# Designing a minibinder against subtilisin inhibitor 1

Target, subtilisin inhibitor 1: MEEKDEGQRSANPPLEKPNEGLPMSYNQPVESNNLKKTSWPKLVGTTSEEAQKKIKKEMGEADIQLIPPGYSVTFDFRSQRVRIYVDESDKVIRTPSIG

Starting binder: MEINFKNVKDPEKLYEEVKSYIKGLPEEALESGLEELKEVKANQELKAKIIKLTEEEIEKKRSS

A model of the two together, with the target as the first chain:
């Protein structure tokens, strides 16, 4: 049968059975409680992968841009973007923030 | 506009281009650029001048 719980809604005993309609309910709270959050200071020192995962978890569909050491600046602002500045060792070196 | 600091041949021209460009930017873009400048690889004297320009423009926006 389904072991772990994918169609395991047999919460009812006699004739009914399986619980159903569960797997989809986590479509997600599109509403991101993190929209008000505009910076992630605790991510300084983490790897870029860890930082991206945390920001996406908190902001949902964030537009992440990784910025390695480089020679260019753009002077632009995008309200759905979070830039992550990393050093040569792939460590986040400044607080990521929206912009 | 993308401003590239690699192998700058004419720093005074770049300085004037940046000065003109940032006057049209909103405070949010100026602050964003200031953060970018902190990490960009560039001649330190030129970088310091561009940072100062940016800070002055931010202050002008805040004083209006």
């Amino acid at each position: 049968m389904e072991e772990k719980d994918e169609g395991q809604r047999s919460a009812n005993p006699p004739l009914e059975k399986p619980n159903e309609g569960l797997p989809m309910s986590y479509n997600q709270p599109v509403e991101s409680n993190n929209l008000k959050k505009t910076s992630w200071p605790k991510l300084v020192g983490t790897t870029s992968e860890e930082a991206q995962k945390k920001i996406k978890k908190e902001m949902g569909e964030a537009d992440i841009q990784l910025i390695p050491p480089g020679y260019s600046v753009t002077f632009d602002f995008r309200s759905q973007r979070v830039r992550i500045y990393v050093d040569e060792s792939d460590k986040v070196i400044r607080t990521p923030s929206i912009g | 506009m993308e401003i590239n600091f690699k192998n700058v041949k004419d720093p005074e021209k770049l300085y004037e281009e940046v000065k003109s460009y940032i006057k049209g930017l909103p405070e949010e873009a100026l602050e964003s650029g200031l953060e970018e400048l902190k990490e960009v690889k560039a001649n330190q004297e030129l970088k310091a001048k561009i940072i100062k320009l940016t800070e002055e423009e931010i202050e002008k926006k805040r004083s209006s």

Every structure and binding effect here is computed rather than measured.

## Trial 1: K38Y+E39M+K52R

Binder Lys38 lies against like-charged target Arg94. Binder Glu39 salt-bridges that arginine and touches target Tyr85 and Ile93, while binder Lys52 has no steady contact. What affinity change is expected?

Result: A predicted increase, so this becomes the parent. Binder Tyr38 still touches the arginine, and Met39 adds contacts with target Pro68, Pro69 and Gly70. Less repulsion and more nonpolar packing may outweigh the lost salt bridge, though no mutation is isolated.

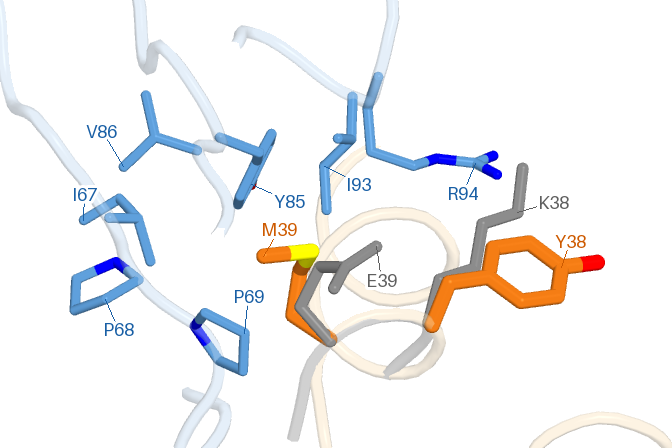
E39M and K38Y overlaid (old side chains gray, new orange) near target Pro68, Tyr85 and Arg94 (blue). Throughout, dashed lines are the polar contacts of just the one model drawn; the text follows the consensus of the predictions, so the two can differ.

## Trial 2: E36M+E45P

In the binder's second helix, Glu36 salt-bridges target Arg83 and hydrogen-bonds to Thr74 and Phe75, but sits near the target's acidic Asp76. Binder Glu45 has no steady contact. Which binds more strongly, variant or parent?

Result: The variant is predicted stronger and becomes the parent. Binder Met36 nestles against target Ile67 and Val73, while binder Pro45 makes no lasting contact. A nonpolar side chain plausibly suits this patch, although the proline may contribute.

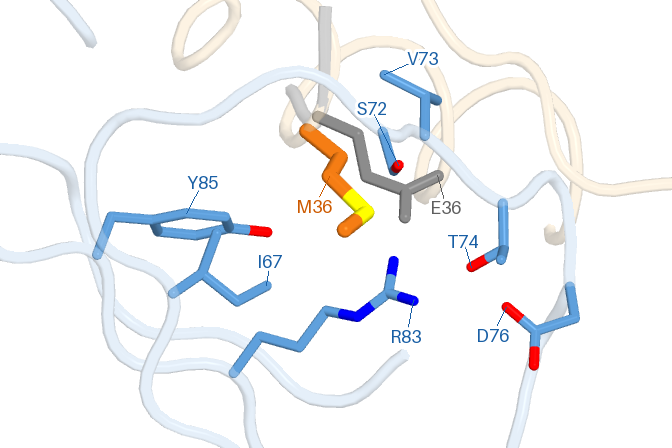
E36M among target Ile67, Val73, Asp76 and Arg83.

## Trial 3: E28M

Binder Glu28 rests against target Phe77. Is methionine here deleterious?

Result: No, it is predicted neutral, and the parent stays. Methionine touches the same ring and adds nothing new.

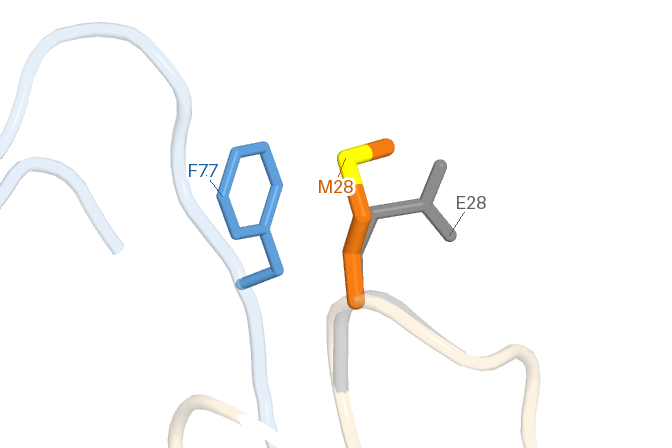
E28M overlaid beside target Phe77.

## Trial 4: F5V+A29I+Y38I

Binder Phe5 meets target Tyr71 through packing and a backbone hydrogen bond. Binder Ala29 and Tyr38 touch target Asp76 and Arg94, respectively. How should affinity change?

Result: A large predicted decrease. The variant cannot be reliably placed on the target, so contacts cannot apportion blame.

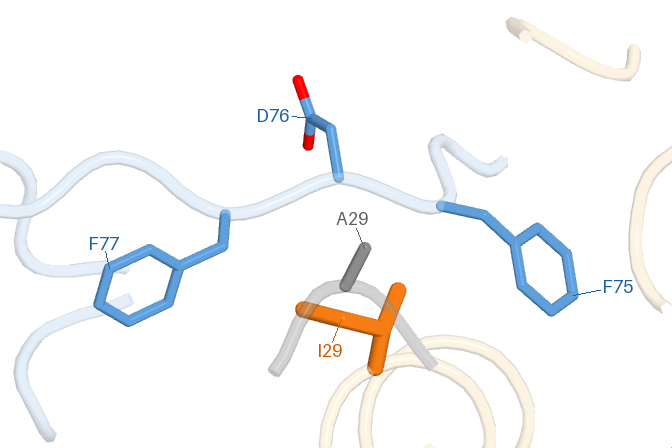
A29I near target Phe75, Asp76 and Phe77.

## Trial 5: F5V+E35F+M36A

Binder Phe5 touches target Tyr71, binder Glu35 salt-bridges target Arg94, and binder Met36 covers target Ile67 and Val73. Does the variant or the parent rank higher?

Result: The parent is predicted to bind far more strongly. No convincing complex emerges, perhaps because two large nonpolar side chains shrink and a charge disappears together.

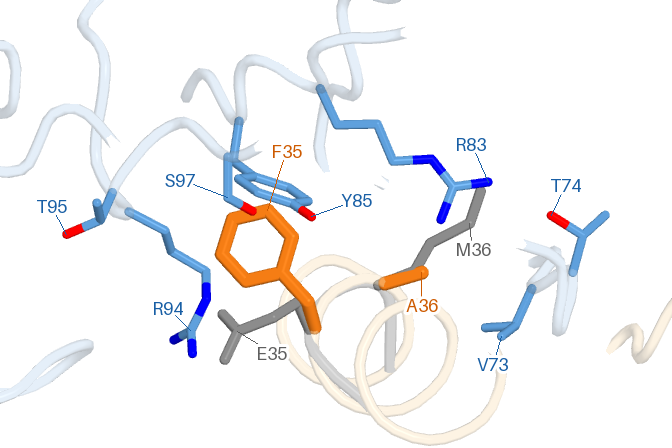
M36A and E35F on the parent's pose, near target Val73, Tyr85 and Arg94.

## Trial 6: G33Y+Y38Q

Binder Gly33, in the second helix, grazes target Val73, Thr74 and Phe75. Binder Tyr38 leans on target Arg94. Is this pair of mutations deleterious?

Result: Yes, severely so in the prediction, which finds no dependable binding mode. Tyrosine may not fit where glycine sat, but the two effects are not separated.

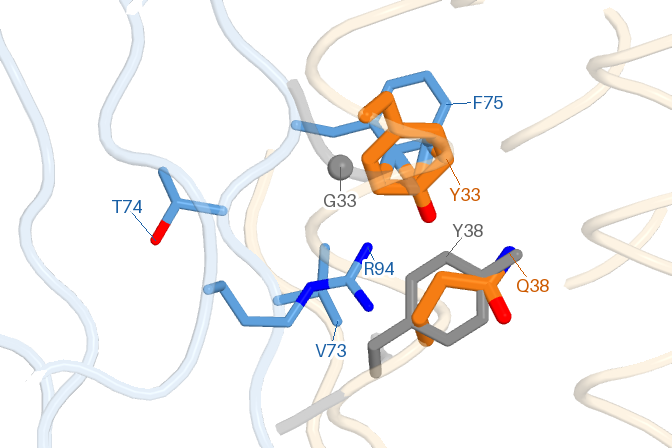
G33Y and Y38Q with target Val73, Thr74, Phe75 and Arg94.

## Trial 7: I3V+A42V

In the binder's loops, Ile3 pairs backbones with target Val73 and touches target Phe75, while Ala42 meets target Tyr71. What affinity change is expected?

Result: None to speak of is predicted, and the parent stays. Both valines preserve those contacts. Added packing nearby may offset a hydrogen bond lost between binder Asn4 and target Ser72.

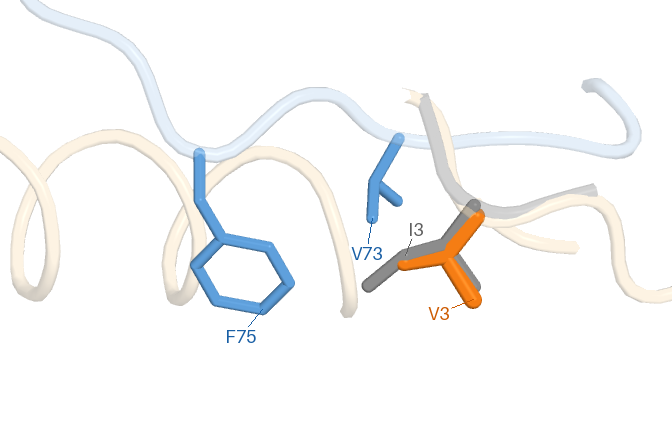
I3V overlaid beside target Val73 and Phe75.

## Trial 8: E35Y

Binder Glu35 lies against target Tyr85 and salt-bridges target Arg94. Which binds more strongly, the tyrosine variant or the parent?

Result: The parent, by a wide predicted margin. Tyrosine touches both residues and hydrogen-bonds to the backbone of target Thr95. However, the salt bridge goes, and binder Met39 leaves target Ile67, Pro68 and Pro69. The ring's local gains apparently cost better contacts elsewhere.

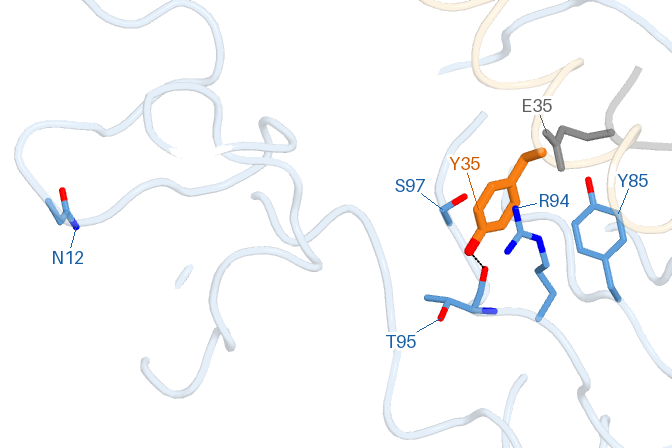
E35Y near target Tyr85, Arg94 and Thr95.

## Trial 9: M39D

Binder Met39 spans target Ile67, Pro68, Pro69, Tyr85, Ile93 and Arg94. Is aspartate here deleterious?

Result: Yes, predicted binding falls sharply. Aspartate salt-bridges the arginine but abandons the rest of the patch. One charge pair seemingly cannot replace such broad hydrophobic contact.

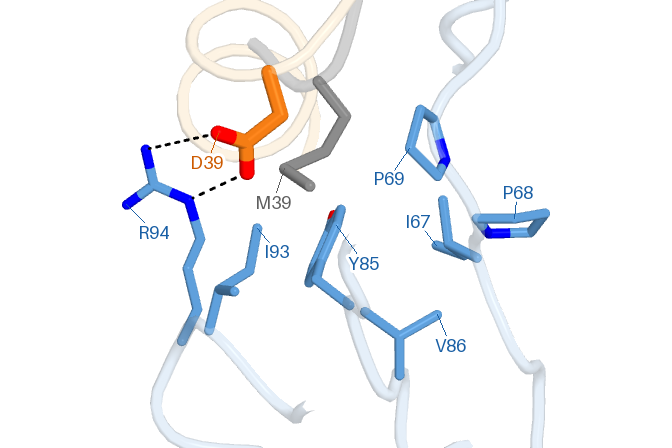
M39D among target Ile67, Pro68, Tyr85 and Arg94.

## Trial 10: G33Q

Binder Gly33 only brushes target Val73, Thr74 and Phe75. What should glutamine do to affinity?

Result: A steep decrease is predicted, with no reliable placement. This single mutation suggests that the helix passes too close to the target to accommodate a long side chain.

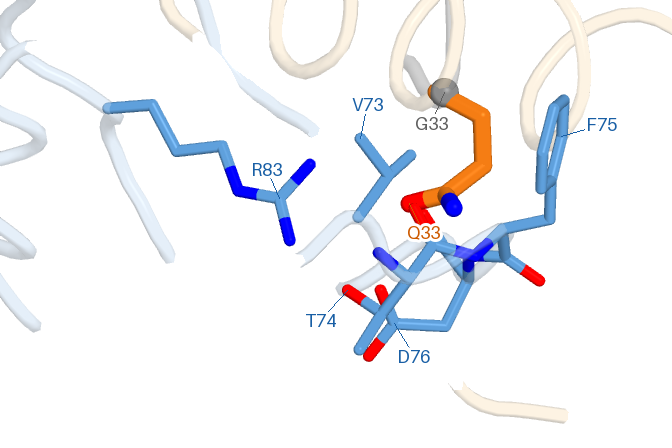
G33Q on the parent's pose, near target Val73, Thr74 and Phe75.

## Trial 11: L30K+G33F

Binder Leu30 and Gly33 both lightly touch target Phe75. How does this variant rank against the parent?

Result: The parent is predicted far stronger, and the variant's position is uncertain. Crowding at binder position 33 would fit the tyrosine and glutamine results, though the lysine may also hurt.

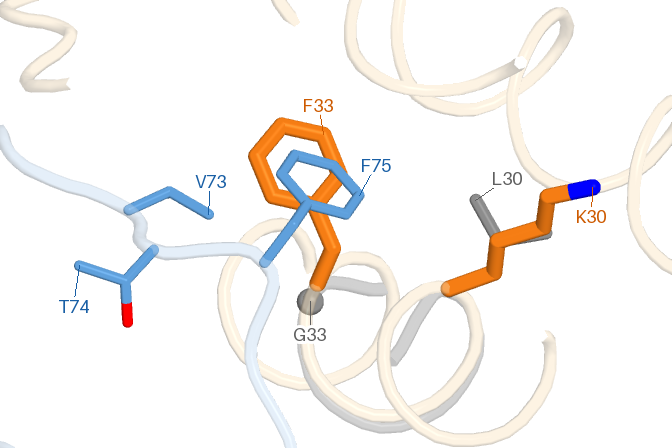
G33F and L30K on the parent's pose, near target Val73, Thr74 and Phe75.

## Trial 12: S32N

Binder Ser32 hydrogen-bonds to target Asp76 and Arg83 and touches target Gly99. Is asparagine deleterious?

Result: No, it is predicted advantageous, and the variant becomes the parent. Asparagine keeps the bond to the aspartate's backbone and holds the arginine through its own backbone alone. Binder Met36 gains packing and a backbone hydrogen bond with target Tyr85, and binder Phe5 reaches target Val73, while packing against target Arg94 recedes. The benefit may come from this resettling.

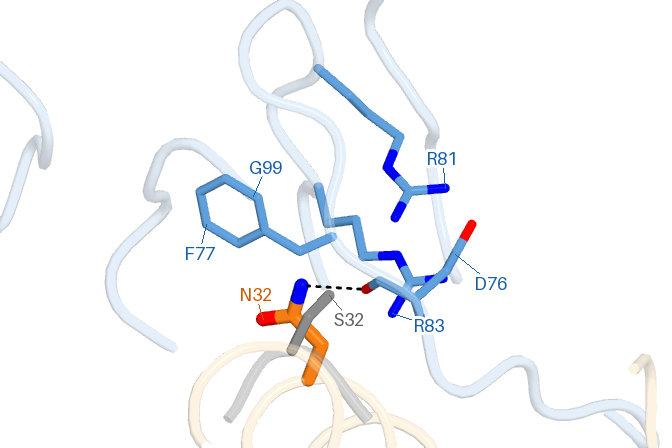
S32N near target Asp76, Arg83 and Gly99.

## Trial 13: F5W+L37V+K41M

Binder Phe5 touches target Tyr71 and shares target Val73 with binder Leu37. Binder Lys41 runs along target Pro69, Gly70 and Tyr71. What affinity change is expected?

Result: A large predicted drop, without a trustworthy complex. All three meet one stretch of the target, which may demand a close fit, but no single cause can be identified.

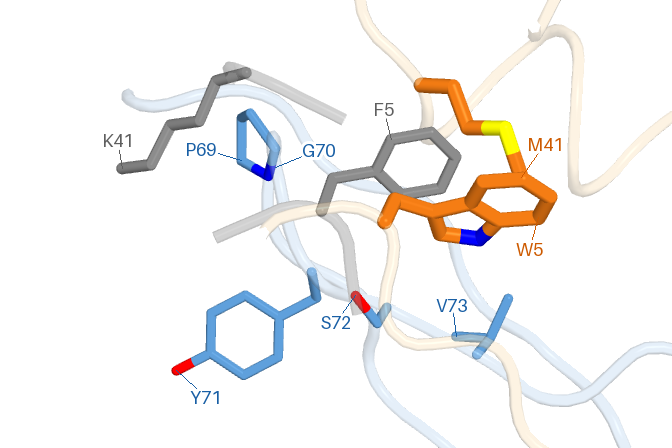
F5W and K41M beside target Pro69 through Val73.

## Trial 14: S20T

Ser20, in the binder's first helix, has no stable target contact. Which binds more strongly, variant or parent?

Result: Neither; they are predicted equivalent, so the parent stays. Threonine also remains off the interface, which probably explains the tolerance.

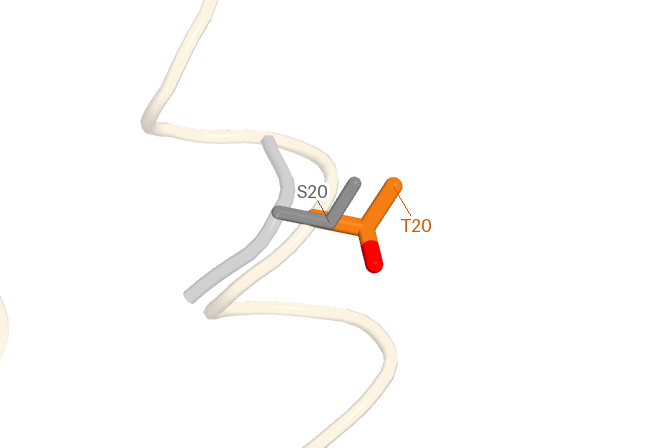
S20T, with no target residue close enough to draw.

## Trial 15: F5V

Binder Phe5 pairs backbones with target Tyr71 and presses against both it and target Val73. Is valine alone deleterious?

Result: Yes, strongly so by prediction. Valine keeps no steady contact, and binder Glu2 loses target Ser72 and Thr74. The phenyl ring probably anchors this loop, and its removal could also account for trials 4 and 5.

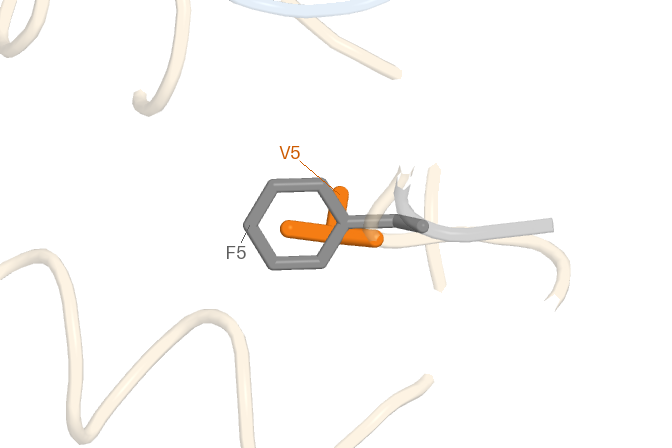
F5V overlaid, with no target residue near enough to draw.

## Trial 16: E28V

Binder Glu28 still lies against target Phe77. What should valine do to affinity?

Result: No appreciable change is predicted, and the parent stays. Like methionine, valine keeps the contact, suggesting that neither charge nor length matters much here.

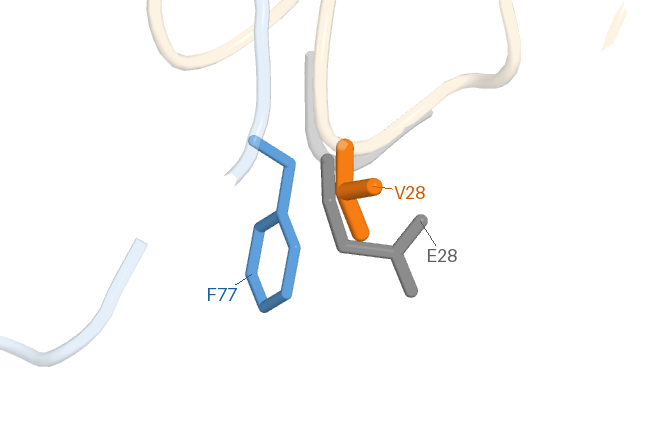
E28V beside target Phe77.

## Trial 17: N4L+L37I+T54Y

Binder Asn4 skims target Tyr71 and Ser72. Binder Leu37 and Thr54 touch target Val73 and Phe75, respectively. Which ranks higher, variant or parent?

Result: The parent is predicted to bind much more strongly, and the variant finds no credible arrangement. The new tyrosine might crowd target Phe75, but the contacts cannot settle this.

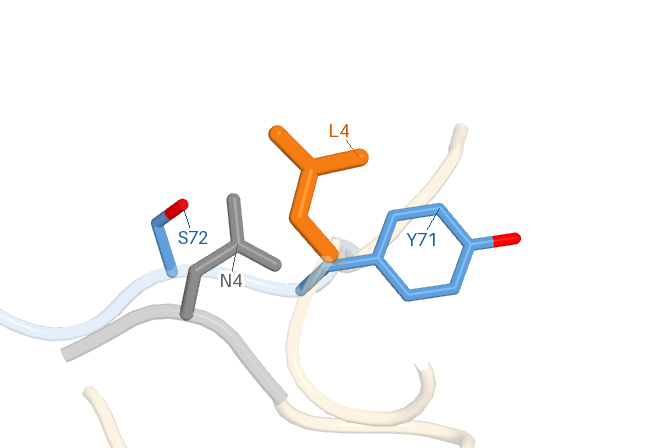
N4L on the parent's pose, near target Tyr71 and Ser72.

## What the target wants

The best design comes from trial 12 and carries S32N+E36M+K38Y+E39M+E45P+K52R. It is predicted to bind far better than the start, with a confidently modelled interface.

Final binder: MEINFKNVKDPEKLYEEVKSYIKGLPEEALENGLEMLYMVKANQPLKAKIIRLTEEEIEKKRSS

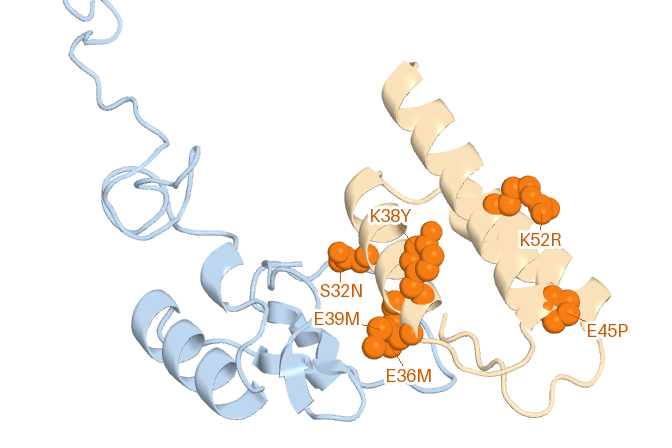
The final complex, with the target pale blue, the binder pale orange and mutated side chains as orange spheres.

The predictions favor flexible, nonpolar methionines at binder positions 36 and 39, together covering target Ile67, Pro68, Pro69, Val73, Tyr85 and Ile93. On the same helix they favor asparagine at 32, glycine at 33, and glutamate over tyrosine at 35.

In the binder's loops, Ile3, Phe5 and Lys41 pair backbones with target Val73, Tyr71 and Gly70, and position 5 appears to need its phenylalanine. Binder Ile3, Ile22, Leu25 and Thr54 surround target Phe75. Binder positions 3, 20, 28 and 42 tolerate the substitutions tried.

The predictions argue against bulk at binder position 33, shrinking position 5 to valine, and trading the hydrophobic reach of position 39 for a salt bridge.